A two-helix minibinder against a staphylococcal DUF1542 protein

The target is a DUF1542 domain-containing protein from Staphylococcus, possibly just one domain of it. Its site is a largely helical surface, rich in charged side chains. Nothing here is measured: every structure and outcome comes from computation.

Target sequence: MTKIQPDVVKKSEAKRANDDEVIAKKAEIDQNQEATKEEKDAAKAKVDEEATKAKQSIDNATTNEAVDQAKTQGVTTITAIQPDTIKKAEAKRAIDEVAKAKKQEIDNNTNATKEEKDAAKSKVDEEVTKEKKRDRSSFYK

Starting binder, 71 residues: EETEEDLERELKRLKTIYKNLESSRENLEEDLEEDGEDAEDELEDLESTMEELIELMRRFARRLRRYRRRR

In silico complex, binder last:
Amino acid sequence: MTKIQPDVVKKSEAKRANDDEVIAKKAEIDQNQEATKEEKDAAKAKVDEEATKAKQSIDNATTNEAVDQAKTQGVTTITAIQPDTIKKAEAKRAIDEVAKAKKQEIDNNTNATKEEKDAAKSKVDEEVTKEKKRDRSSFYK
Amino acid sequence: EETEEDLERELKRLKTIYKNLESSRENLEEDLEEDGEDAEDELEDLESTMEELIELMRRFARRLRRYRRRR
Repeated sequence: MTKIQPDVVKKSEAKRANDDEVIAKKAEIDQNQEATKEEKDAAKAKVDEEATKAKQSIDNATTNEAVDQAKTQGVTTITAIQPDTIKKAEAKRAIDEVAKAKKQEIDNNTNATKEEKDAAKSKVDEEVTKEKKRDRSSFYK
Repeated sequence: EETEEDLERELKRLKTIYKNLESSRENLEEDLEEDGEDAEDELEDLESTMEELIELMRRFARRLRRYRRRR
């Protein structure tokens, strides 16, 4: 019995669970097609901030129950983080507004036939599709 | 508290995320041909994320194999 020591496992397991969720959440953030790089980076920074807080709470816990509570709170907080999805949505709305105005301009052209107007509107729709795929967070720059 | 079902569910979730990231990588590789500077930075970050995610998936797979051997 000269080497009886506590089996120090609970805090390291809790921190690993927290670290695992950090990796999974950052990957989830990166798969988000509606957020810009800047919005993703801000969310990832928040993930890192909350991970640091969770590890501090785990370190401060003195019972298995307190460690489990700190772990669960940290994982839940990190899991709830989402990036903003504002800039691309604004750009897509702006593209739609320009397309609507262009189609109205086409309709008002008294020199064009219906068929010529329809062809021009189809080209507008094609351009809208291309612009929305380019992920243009800087559309109005 | 950790069960075989929990490990399987989490691994499936991570695999789905990884598949979606592969699609994102393909899109960014296409964008790199048109708009190289911004796409290159984002592609580098994405590839770093994918490397960390694949290692996490391997850890879950090893934990799942250990769980099943106890059966």

At the start, the binder's first helix lays L14, I17 and L21 along the target stretch from A24 to Q31. On its second helix, T49 hydrogen-bonds to target D30 and L56 rests on target D20 and I23, while D45 and R59 form salt bridges with target K37 and D20. Each mutant is built from, and compared with, the best design so far, called the current lead.

The first mutant, L14Y+E33A, is predicted to stabilize binding. Binder Y14 lies against target A24, as the leucine did, and its broad ring may cover that small side chain better. Binder position 33 has no steady contact before or after. The credit cannot be assigned to either swap, and both are carried forward in the current lead.

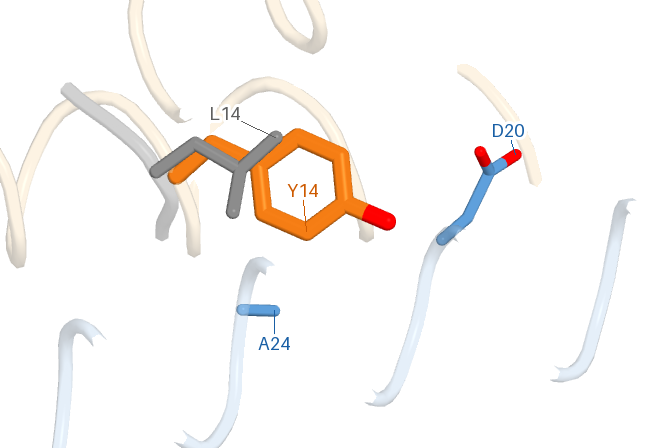
L14Y near target D20 and A24, with the old side chain gray, the new one orange and target residues blue. Only one of the repeated predictions is pictured each time, with dashes for its possible hydrogen bonds; the text goes by what most predictions agree on, which may be fewer bonds.

In the model, A39Q+L56I appears to compromise binding severely. Binder position 39 loses a glancing touch on target R136. I56 still meets target D20 and I23, but the pose shifts, taking binder I17 off target A27 and binder L21 off target D30 and Q31. Isoleucine branches closer to the backbone than leucine and may seat the helix differently.

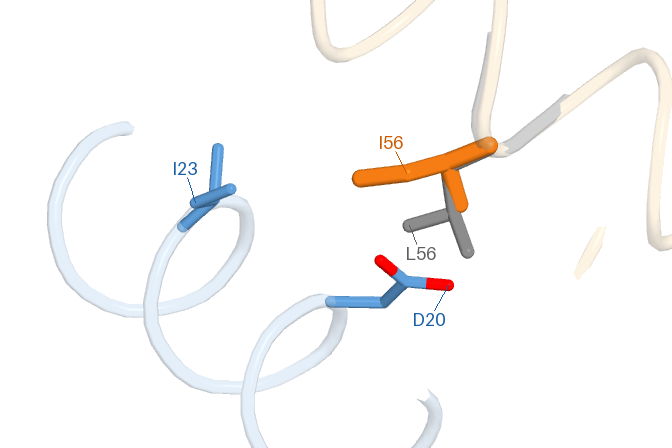
L56I near target D20 and I23, with the old binder laid onto the new pose.

D6E+Y14L+T49S is expected to be roughly binding-neutral. Binder position 6 stays off the target, and the restored L14 only grazes target A24. Serine lacks threonine's methyl but keeps its hydroxyl, so binder S49 retains the hydrogen bond to target D30 and still fits against A27. The current lead stands.

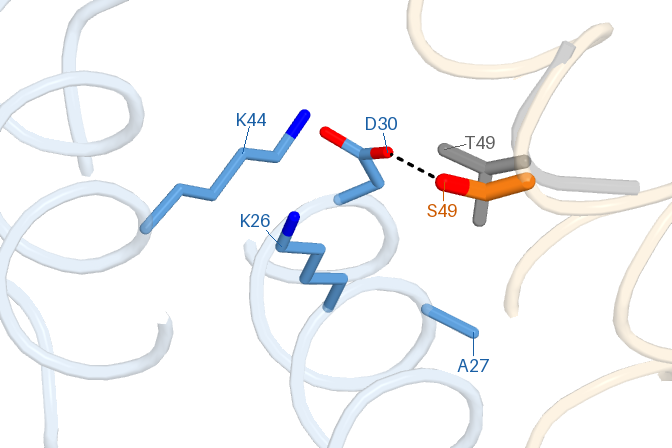
T49S with target K26, A27, D30 and K44.

For E30D+T49D, the predicted verdict is strongly destabilizing. Binder D49 puts a carboxylate beside target D30, replacing a hydrogen bond with a likely repulsion. The shortened binder residue 30 no longer brushes target K133, and binder D31 loses its salt bridge to target R136. The adjacent acids seem the likeliest cause.

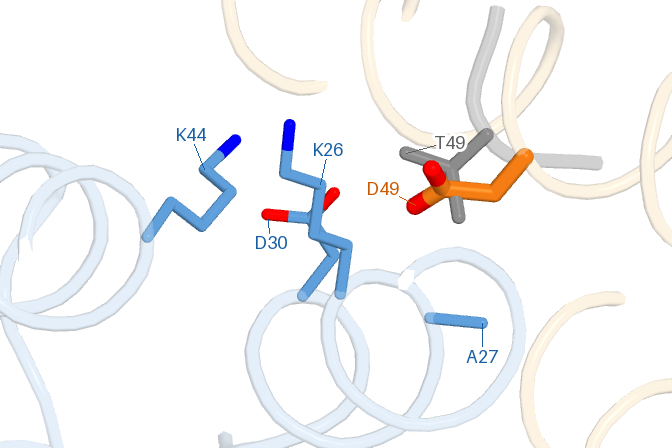
T49D with target K26, A27, D30 and K44.

G36D+T49S+R70A appears to boost modelled binding. Binder S49 keeps the bond to target D30, D36 in the binder's loop just reaches target R136, and position 70 remains clear of the interface. Elsewhere, binder E42 gains a salt bridge to R136, and binder S24 bonds to the backbone of target Q31. Extra negative charge near R136 may help, though no swap is tested alone. All three join the current lead.

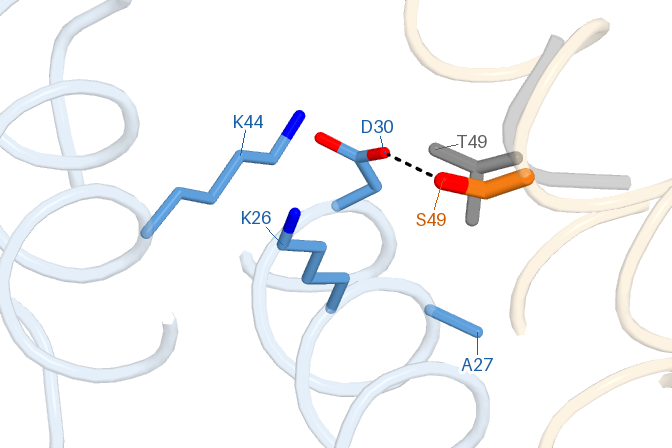
T49S beside target K26, A27, D30 and K44.

I17D+D36S is a large predicted loss for binding. Binder I17 lies across target A27 and E28; aspartate gives up that packing for a hydrogen bond to target Q31. Stripping a nonpolar side chain from the middle of the interface is probably costly. Binder S36 also falls away from target R136, and binder E42 loses its bridge there.

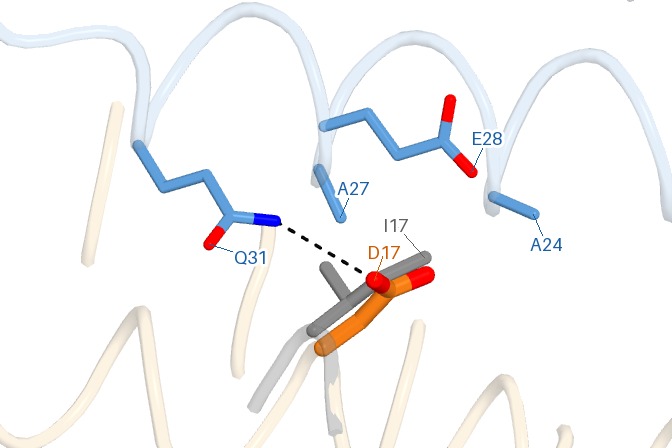
I17D with target A24, A27, E28 and Q31.

The computed verdict on D38E+E52D+F60Y is about neutral. The longer binder E38 reaches target K37 but also approaches the target's own E38, a like charge. Binder position 52 skims target I23 either way, while the hydroxyl of binder Y60 adds a hydrogen bond to target D20. Gains and costs may cancel, and none of the swaps is kept.

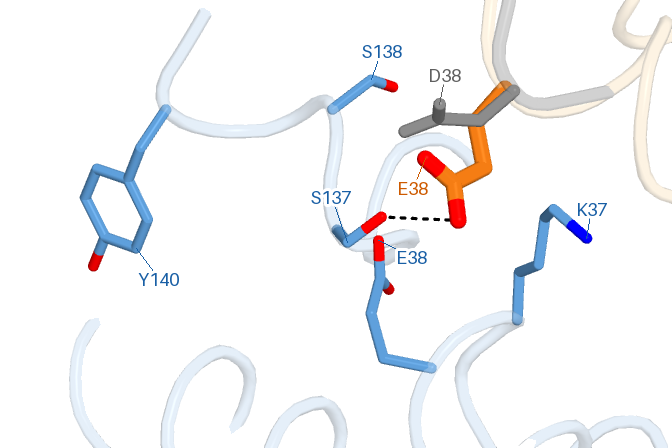
D38E with target K37, E38, S137, S138 and Y140.

By prediction, L32A+E52D+F60Y also appears to make little difference. Binder position 32 has no steady contact as leucine or alanine, and D52 again skims target I23. Binder Y60 bonds to target D20 once more without a net benefit, perhaps because water satisfies an exposed carboxylate just as well.

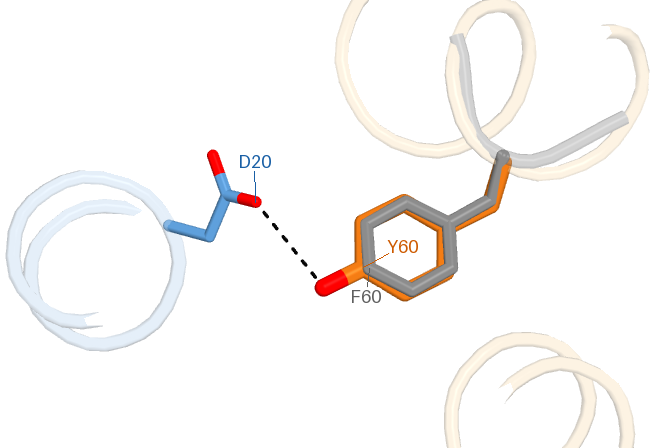
F60Y next to target D20.

E1S+E52D is essentially binding-neutral in the model. The binder's first residue now brushes target K71 and its D52 settles against target I23, while its E42 loses the bridge to target R136. Position 52 seems indifferent to the length of its acid, and the current lead is unchanged.

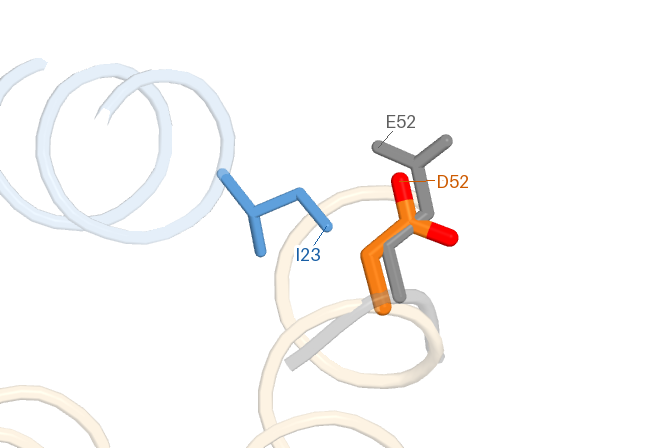
E52D next to target I23.

D31W+E42W+F60N is computed to be destabilizing for binding. Binder D31 and E42 both pair with target R136, and E42 with target K40 too. Tryptophan can form none of these salt bridges: W31 has no steady contact, and W42 merely leans on target K37 and S137. Binder N60 loses a light touch on target D20. Ring bulk seems a poor substitute for charge at this basic patch.

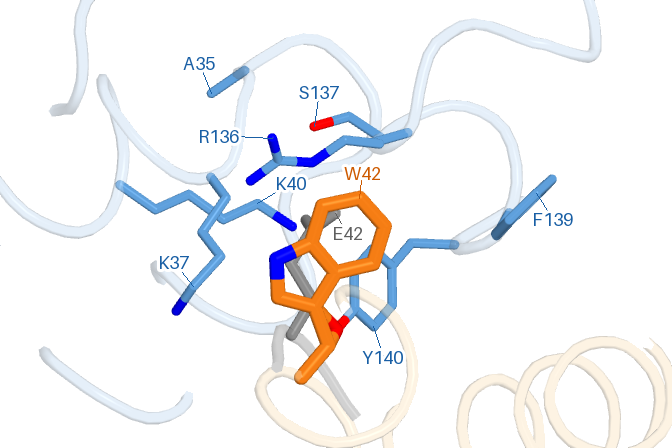
E42W with target A35, K37, K40, R136, S137, F139 and Y140.

D31V+E52R+R59H appears to leave predicted binding about the same. Binder V31 only grazes target K133, R134 and D135, and R136 loses its bridges to both binder 31 and 42. Binder R52 lies on target I23, and binder H59 trades the salt bridge with target D20 for a hydrogen bond to target R16. These bridges therefore look dispensable, unless the new contacts compensate.

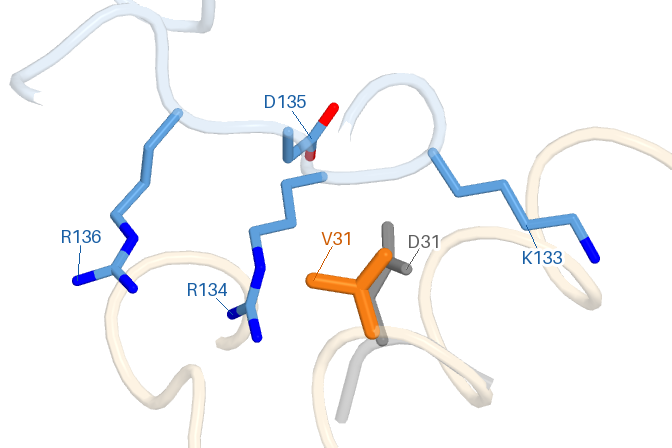
D31V with target K133, R134, D135 and R136.

L21E+S49K is a severe loss for predicted binding. In the current lead, binder L21 and S49 both sit against target A27 and D30. The mutant cannot be placed on the target with confidence, so its contacts are unknown. Plausibly, this close-packed spot cannot hold long charged side chains, even a lysine that might pair with D30.

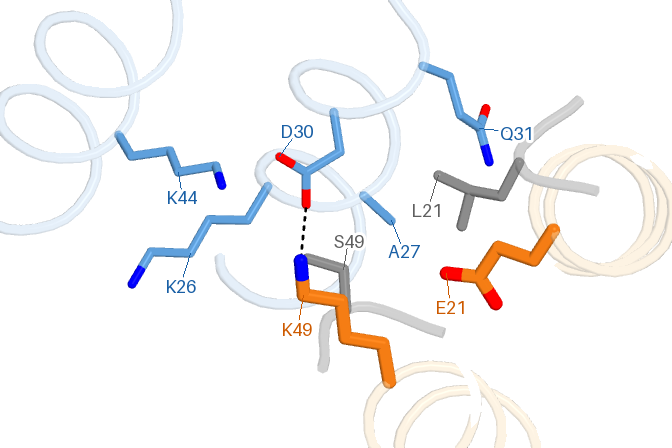
S49K and L21E with target K26, A27, D30, Q31 and K44.

For Y14V+N27S+S49H, the modelled verdict is sharply destabilizing. The small binder V14 hardly reaches target A24, and binder S27 drops the asparagine's hydrogen bond to target Q33. Binder H49 keeps a bond to target D30 and spreads onto K26 and K44. Its ring may crowd the interface, but the losses on the first helix could equally be responsible.

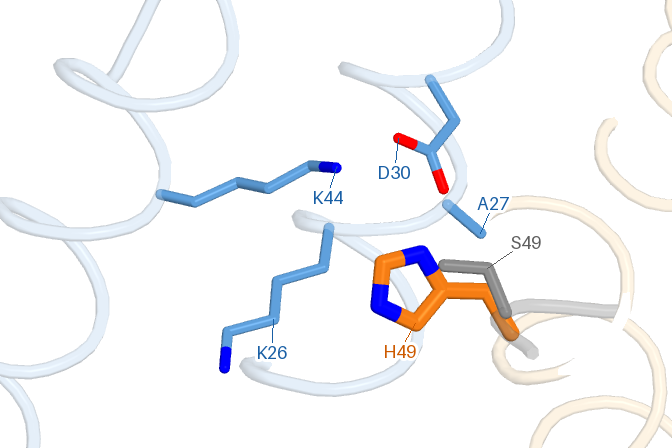
S49H with target K26, A27, D30 and K44.

E42A+D45N+L56V appears to compromise computed binding heavily. Removing the two binder acids erases their salt bridges to target K37, K40 and R136; A42 meets target Y140 instead, and N45 only brushes target D30. Binder V56 stays on target D20 and I23, yet the pose moves and binder L21 leaves target A27. Valine branches like isoleucine, so both the lost charge and the shape at 56 are suspects.

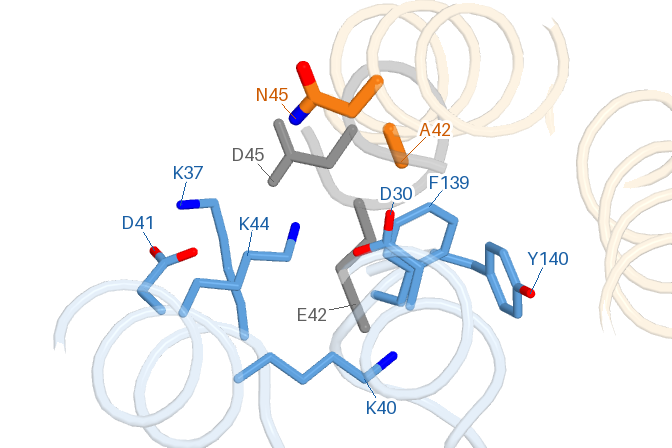
E42A and D45N with target D30, K37, K40, D41, K44, F139 and Y140.

S24T+L28E+D31E is predicted to be close to binding-neutral. Binder T24 preserves the hydrogen bond to the backbone of target Q31 and adds packing on Q31 and Q33. Binder E28 loses a faint contact with target R136, and binder E31 exchanges its bridge to R136 for a position near the acidic target D135. Again the bridge from 31 seems expendable. The current lead stays.

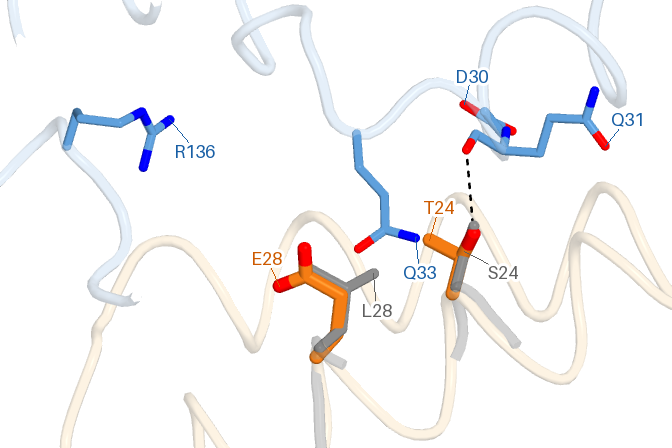
S24T and L28E with target D30, Q31, Q33 and R136.

The prediction for N20I+D45W is strongly destabilizing, and no reliable pose emerges. In the current lead, binder N20 hydrogen-bonds to target Q31 and binder D45 pairs with target K37. Neither replacement can reproduce its predecessor's interaction, and tryptophan may be too bulky, but there are no new contacts to explain the result.

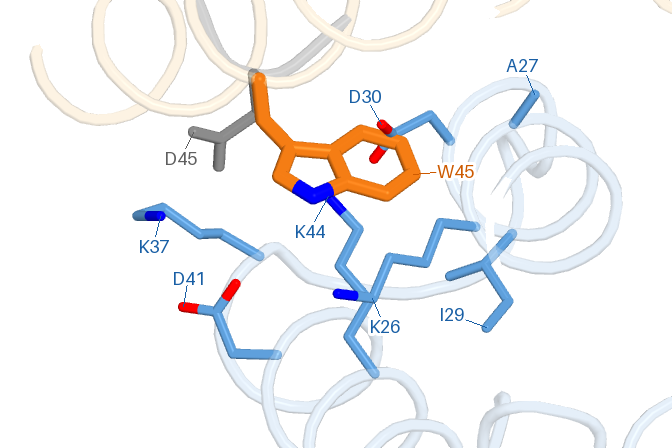
D45W laid onto the earlier design's pose, with target K26, A27, I29, D30, K37, D41 and K44.

The best design overall is thus the start plus L14Y+E33A+G36D+T49S+R70A. It is predicted to bind better than the starting binder, and its interface is modelled with confidence.

Final binder: EETEEDLERELKRYKTIYKNLESSRENLEEDLAEDDEDAEDELEDLESSMEELIELMRRFARRLRRYRRAR

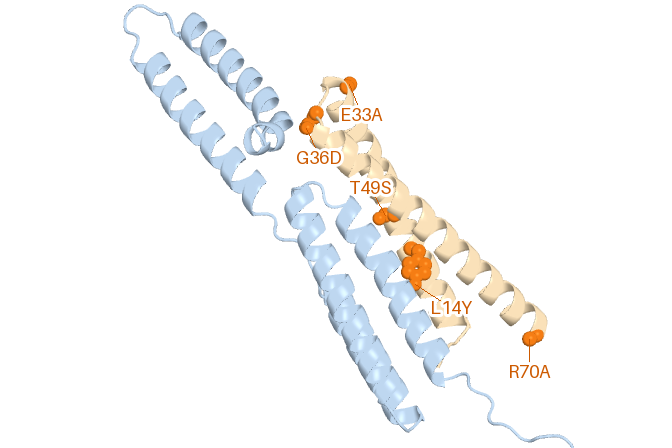
The final complex, with the target pale blue, the binder pale orange and side chains that differ from the start as orange spheres.

Because every mutant combines swaps, the preferences at single positions are inferences. The predictions favor nonpolar cover along target A24 to Q31, from tyrosine or leucine at binder 14, isoleucine at 17 and leucine at 21. They favor leucine at 56 against target D20 and I23, and a small hydroxyl side chain, serine or threonine, at 49 facing target D30. Around these, they favor hydrogen-bonding residues at binder 20, 24 and 27 for target Q31 and Q33, and acids at 42 and 45 toward target K37 and K40. Binder 31, 52 and 59 look more forgiving. The changes to avoid are charge at 17 or 21, charge or bulk at 49, isoleucine or valine at 56, and large aromatics in place of the acids at 42 and 45.